Researcher: The target is Holliday junction resolvase from Fervidicola ferrireducens.

Target sequence: MEYHFVIPGRPVPAPRMTNKSKFVRPEALRYLEYKEKIGWFAQKSGVTKIDTDIEVECRFFINGGREPDIDKLVKAILDGLNGIAWSDDSKVRRIIAEKLGSKTEYAEVMIREYQLQNR

Starting minibinder: QSPEEEEIAREIEAALDESEREEGRKFTPEERAAIRELALGYRRKFGDVISPEALKLLLINAKQILKRMAQ

The two are predicted to dock like this:
Amino acid sequence: MEYHFVIPGRPVPAPRMTNKSKFVRPEALRYLEYKEKIGWFAQKSGVTKIDTDIEVECRFFINGGREPDIDKLVKAILDGLNGIAWSDDSKVRRIIAEKLGSKTEYAEVMIREYQLQNR
Amino acid sequence: QSPEEEEIAREIEAALDESEREEGRKFTPEERAAIRELALGYRRKFGDVISPEALKLLLINAKQILKRMAQ
Repeated sequence: MEYHFVIPGRPVPAPRMTNKSKFVRPEALRYLEYKEKIGWFAQKSGVTKIDTDIEVECRFFINGGREPDIDKLVKAILDGLNGIAWSDDSKVRRIIAEKLGSKTEYAEVMIREYQLQNR
Repeated sequence: QSPEEEEIAREIEAALDESEREEGRKFTPEERAAIRELALGYRRKFGDVISPEALKLLLINAKQILKRMAQ
């Protein structure tokens, strides 16, 4: 089983949690909207909860500027898929992630059942 | 249908026609319907203007959806 979809637009990183997180900030609002986009495209692509261990592959296409940290971009994908592709992030056993240069900005997501190999 | 929705629909149809020219193939009626539905849904949900670049990305999603439906 494999799902494959793209999310148009510059990938948005998960924000850092601070004592000021109780105030609504512009980057927090962009993040919430981006999480909604991730989930929307997943659902439109027919993504439903996978009961097994999961592998997630992400590619982030960014057109220069101050590039977000790749771990924060991965966090955004996991947050956006939580409750849609799996019941709990603990189901994710393998993450493959890559930042790439591109004039067109988007994220590419593949979700697969993870096959345990001699472990 | 509102005048704004009619304009959005025309933009989507024009972009689909352009994609056919660029790729040298015609979409089936089923393919066009799937792409149109996805593009309209995206525009309505998020309010973003559908650029030619965004439409090409939405076409990727529509093709994956159609591939799964054919199985």

Modeller: All structures and shifts in binding here come from computation, not measurement.

Researcher: What do F46Q and L57F do to the binder?

Modeller: Together they are predicted to destabilize the complex severely. Binder Phe46 in helix 2 rests against target Glu36, Lys37 and Trp40, and Leu57 in helix 3 against target Val6, Pro8, Thr104 and Tyr106. The variant has no reliable placement, so lost aromatic packing and crowding are only possible causes. The starting design remains our reference for comparison.

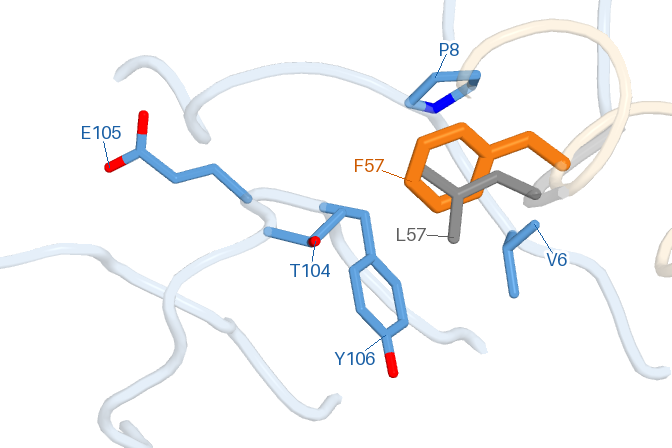
L57F near target Val6, Pro8 and Tyr106, with the old side chain gray, the new orange and target residues blue. In every panel, a dashed line is a polar contact in that particular model; the discussion ignores those that don't recur across predictions.

Researcher: And A34V?

Modeller: This substitution is predicted to stabilize the complex and enters the reference. Neither side chain at this helix 2 position steadily touches the target, so contacts leave the gain unexplained.

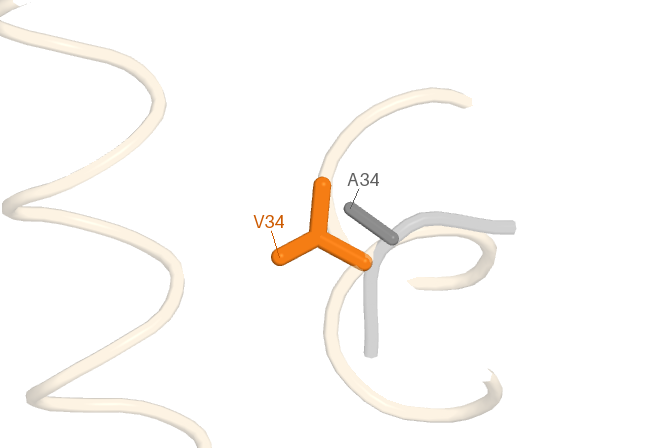
A34V, with no target residue close enough to draw.

Researcher: What about G41F with F46D?

Modeller: Strong destabilization is predicted. In binder helix 2, the new phenylalanine meets target Trp40 and Phe41, while Asp46 trades aromatic packing for a salt bridge to target Lys37. Binder Tyr42 and Lys45 both lose target Trp40, suggesting that the new contacts cannot repay the disrupted packing.

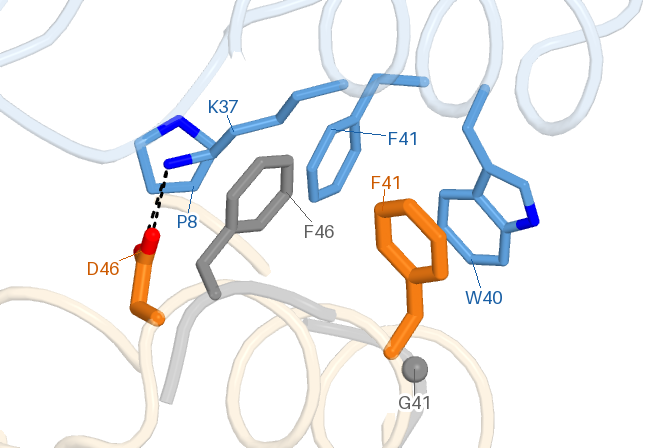
G41F and F46D near target Lys37, Trp40 and Phe41, with the old binder overlaid on the new pose.

Researcher: How do I50V and K63R fare?

Modeller: They are predicted to stabilize the complex, and both join A34V in the reference. Binder position 50 lies in a loop and 63 in helix 3. Neither holds a target contact before or after, and their contributions cannot be separated.

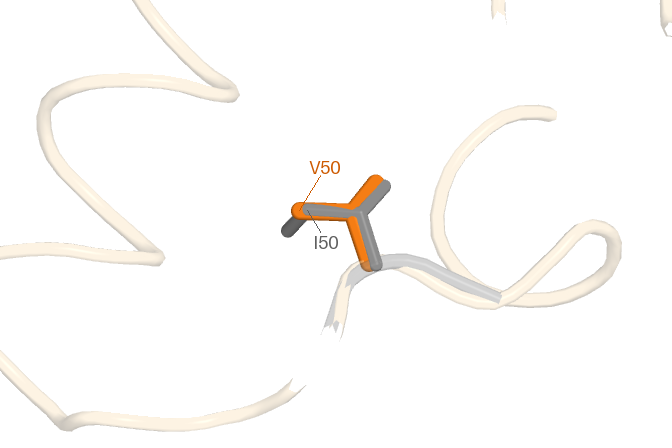
I50V, with no target residue within drawing range.

Researcher: Suppose the step is Y42H, K45M and L57I.

Modeller: That is predicted to destabilize the complex greatly. In binder helix 2, His42 lacks tyrosine's contact with target Pro8, and neutral Met45 forfeits the salt bridge to target Glu36. Binder Ile57 also loses Pro8, although its neighbour Leu58 picks it up. Any of these losses could matter.

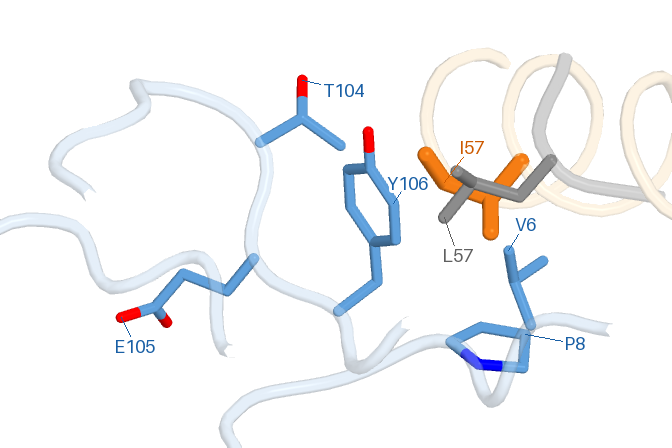
L57I beside target Val6, Pro8, Thr104 and Tyr106.

Researcher: And Y42A alone?

Modeller: Predicted stability is about the same, so the reference stands. Binder Tyr42 touches target Pro8, Lys37, Trp40 and Phe41, whereas alanine keeps only Phe41. New contacts from binder Leu58 to target Pro8 and binder Ile65 to target Lys44 may offset the missing ring.

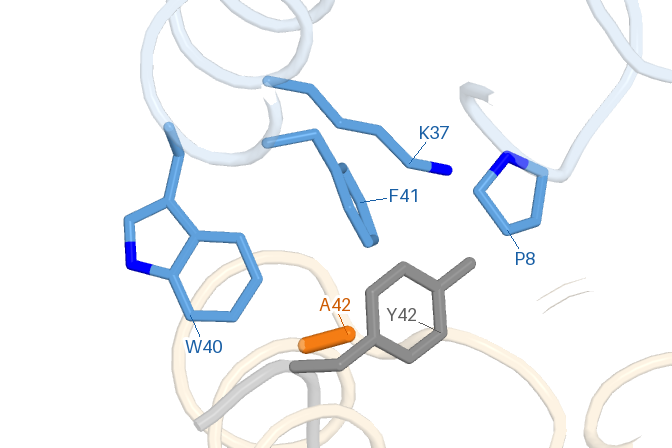
Y42A among target Pro8, Lys37, Trp40 and Phe41.

Researcher: What comes of K45M, E53Y and R68N?

Modeller: The complex is predicted to be heavily destabilized. Binder Met45 again gives up the salt bridge, while Tyr53 keeps touching target Thr104. In helix 3, the long Arg68 reaches target Tyr3 and hydrogen-bonds to the backbone of target Glu2; asparagine merely grazes target Ser45. The lost polar links are plausible causes.

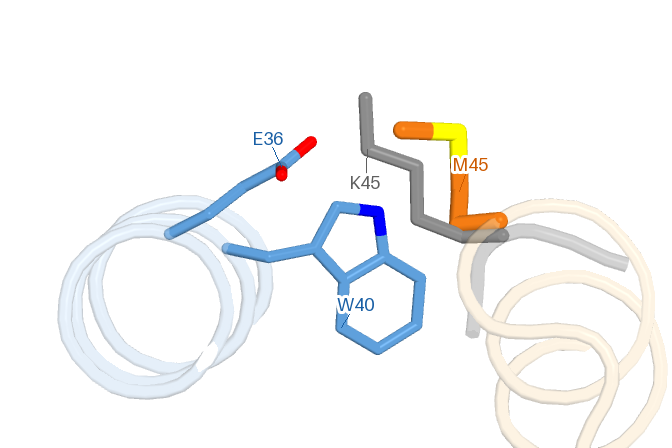
K45M beside target Glu36 and Trp40.

Researcher: How about E53A?

Modeller: It leaves predicted stability essentially unchanged and is not kept. Shortening this helix 3 side chain nearly removes its contact with target Thr104, which suggests that contact contributes little.

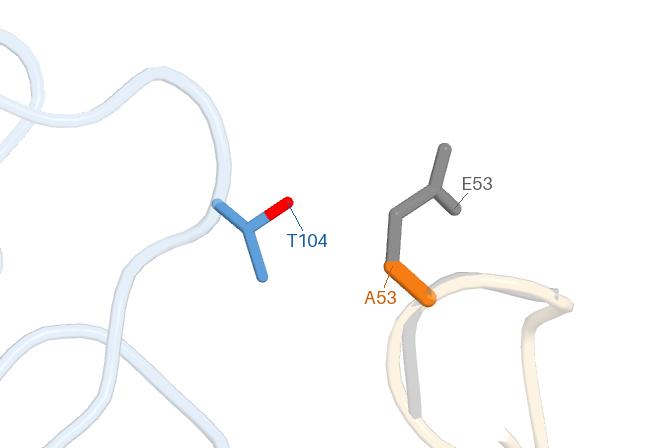
E53A beside target Thr104.

Researcher: And A54Y together with I65T?

Modeller: The pair is predicted to destabilize the complex sharply. Both sit in binder helix 3, where Tyr54 gains a contact with target Pro8, but the smaller, polar Thr65 hardly reaches target Ser45, against which isoleucine rests. This step alone cannot apportion the loss.

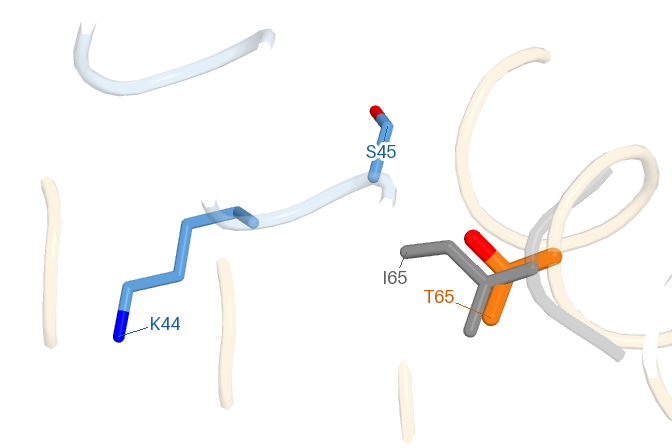
I65T near target Lys44 and Ser45.

Researcher: What does A54Y do by itself?

Modeller: Little change is predicted, and the reference stays. The ring still lies against target Pro8, as aromatic rings often do with proline. That points to I65T as the liability in the previous step, at least in that combination.

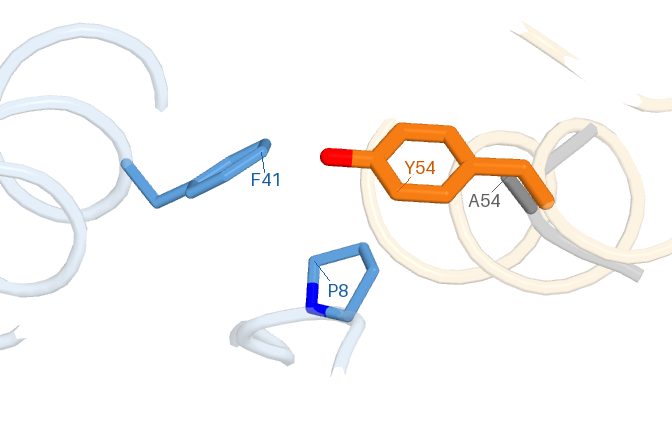
A54Y near target Pro8 and Phe41.

Researcher: What happens with L57W, N61F and R68M?

Modeller: They are predicted to destabilize the complex drastically, leaving no trustworthy pose. Binder Asn61 in helix 3 nestles against target Phe5 and Val6 and hydrogen-bonds to the Val6 backbone. Phenylalanine cannot form that bond, methionine cannot replace arginine's, and tryptophan may be too bulky.

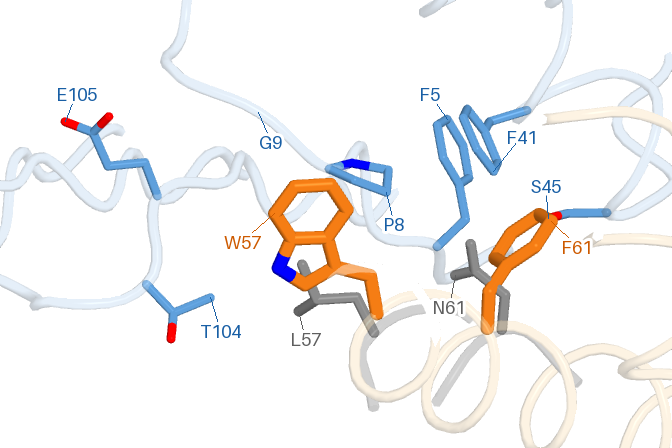
L57W and N61F overlaid on the earlier pose, near target Phe5, Pro8 and Phe41.

Researcher: And E53Q?

Modeller: The prediction is roughly neutral, so glutamate stays. Glutamine preserves the contact with target Thr104. As with alanine, the negative charge appears dispensable.

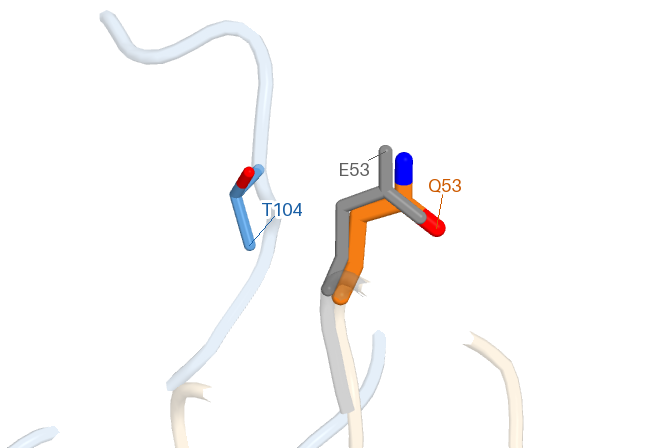
E53Q beside target Thr104.

Researcher: How do K45Y, F46A and N61I turn out?

Modeller: A large destabilization is predicted, and the binder's placement is uncertain. These side chains cannot reproduce the salt bridge to target Glu36, phenylalanine's broad packing or the hydrogen bond to target Val6, so several supports probably fail together.

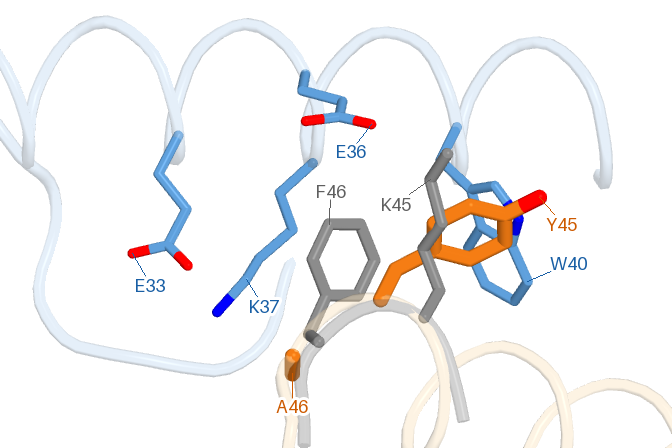
K45Y and F46A overlaid on the earlier pose, near target Glu36, Lys37 and Trp40.

Researcher: What about N61Q?

Modeller: This alone is predicted to destabilize the complex strongly. Glutamine still hydrogen-bonds to the target Val6 backbone and adds bonds to target Ser45 and the Phe41 backbone. Yet binder positions 57, 60 and 61 all lose their packing against Val6. The extra methylene may wedge the surfaces apart, costing more than the new bonds provide.

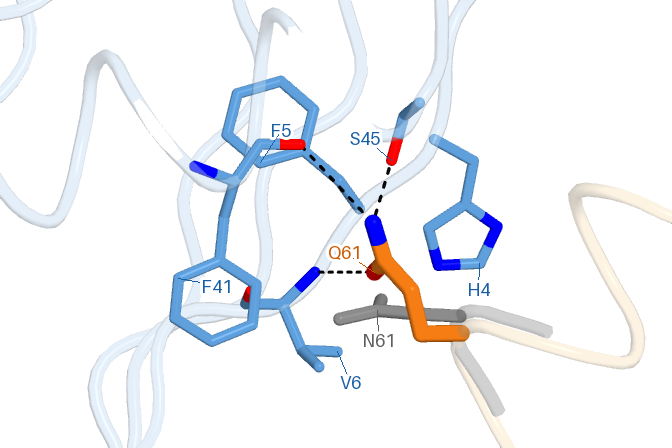
N61Q among target Phe5, Val6, Phe41 and Ser45.

Researcher: And L38D with Q64Y?

Modeller: These are predicted to destabilize the complex greatly. Binder position 38 in helix 2 swaps packing against target Lys44 for a salt bridge, while Tyr64 in helix 3 keeps touching target His4 and adds a hydrogen bond to it. The contacts do not explain the loss, though stripping water from aspartate could be costly.

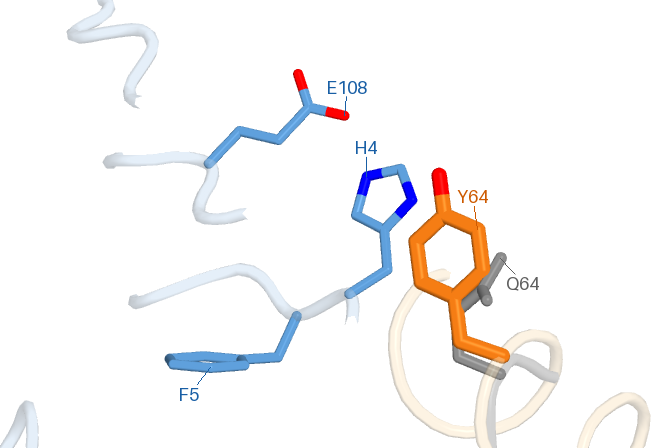
Q64Y near target His4, Phe5 and Glu108.

Researcher: What follows from F46P, N61E and R68K?

Modeller: Severe destabilization is the prediction, with no dependable pose. Proline may distort binder helix 2, glutamate brings charge and length to the site beside target Val6, and lysine may miss arginine's bond to target Glu2.

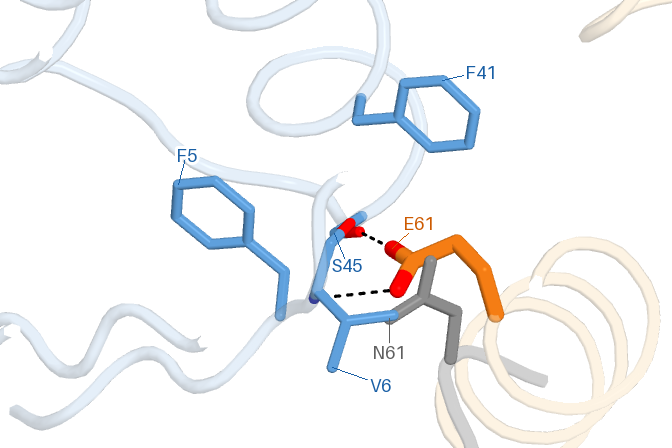
N61E near target Phe5, Val6, Phe41 and Ser45.

Researcher: How about K45F and F46W?

Modeller: They are predicted to destabilize the complex markedly. Binder Phe45 touches target Glu36 and Lys37 but cannot form a salt bridge, and Trp46 makes no lasting target contact. Asp48, in the binder's loop, also loses its salt bridge to Lys37. The added bulk seems to fit this target helix poorly.

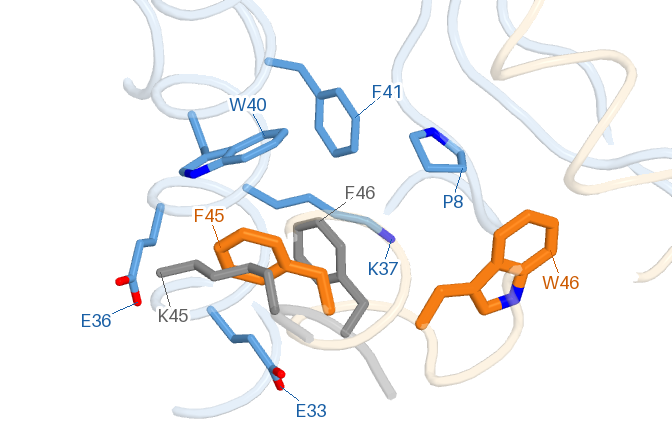
K45F and F46W near target Glu36, Lys37 and Trp40, with the old binder overlaid on the new pose.

Researcher: And L38M with L57R?

Modeller: The complex is predicted to be strongly destabilized, and no convincing pose emerges. Arginine would put a charge into the largely nonpolar patch around target Val6, Pro8 and Tyr106. That is a likely cause, but methionine's share is unknown.

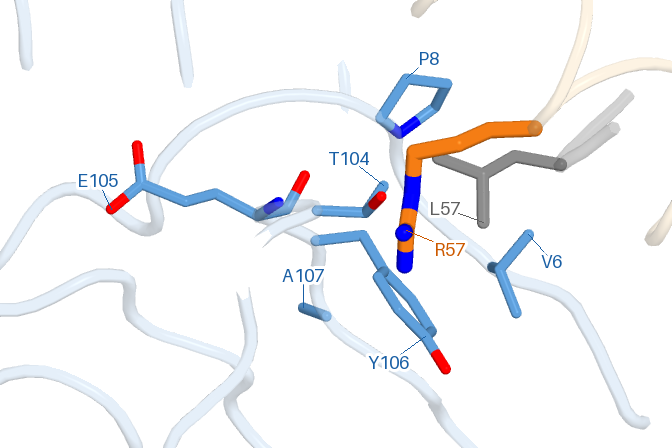
L57R overlaid on the earlier pose, near target Val6, Pro8 and Tyr106.

Researcher: What about Y42A, A54Y and I65T together?

Modeller: This combination is predicted to stabilize the complex and becomes the reference. Binder Ala42 touches target Trp40, Tyr54 covers target Pro8, and Thr65 now hydrogen-bonds to the backbone of target Lys44. Binder Ile60 gains target His4, and Gln64 gains target Tyr3 and a bond to the His4 backbone, although Leu57 loses target Val6.

Only Y42A separates this from the strongly unfavorable A54Y and I65T pair, yet alone it is neutral. Removing that ring may let helix 3 settle where threonine's hydroxyl finds a partner.

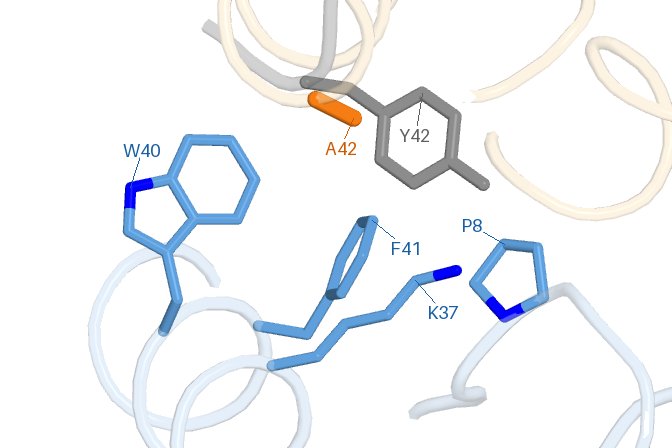
Y42A beside target Pro8, Lys37, Trp40 and Phe41.

Researcher: Which design is best overall?

Modeller: This one, carrying A34V, Y42A, I50V, A54Y, K63R and I65T. Its interface is confidently modelled, and its complex is predicted to be far more stable than the starting one.

Final sequence: QSPEEEEIAREIEAALDESEREEGRKFTPEERAVIRELALGARRKFGDVVSPEYLKLLLINARQTLKRMAQ

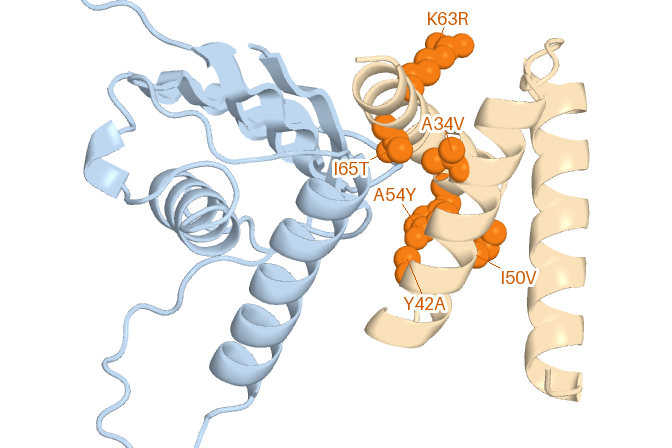
The final complex, with the target pale blue, the binder pale orange and substituted side chains as orange spheres.

Researcher: What does this target want from a binder?

Modeller: The predictions favor asparagine at binder position 61, bonding to the target Val6 backbone; even glutamine fares much worse. They also favor Leu57 against target Pro8 and Tyr106, Leu38 and Phe46 around target Trp40, and Lys45 and Asp48 paired with target Glu36 and Lys37, although that evidence comes from combined substitutions. Binder position 53 tolerates alanine or glutamine.

A small residue at binder position 42, an aromatic at 54 and threonine at 65 are favored as a set. On these predictions, avoid introducing the latter two while keeping Tyr42, putting bulk or charge at 57 or 61, or trading close nonpolar packing for extra polar bonds.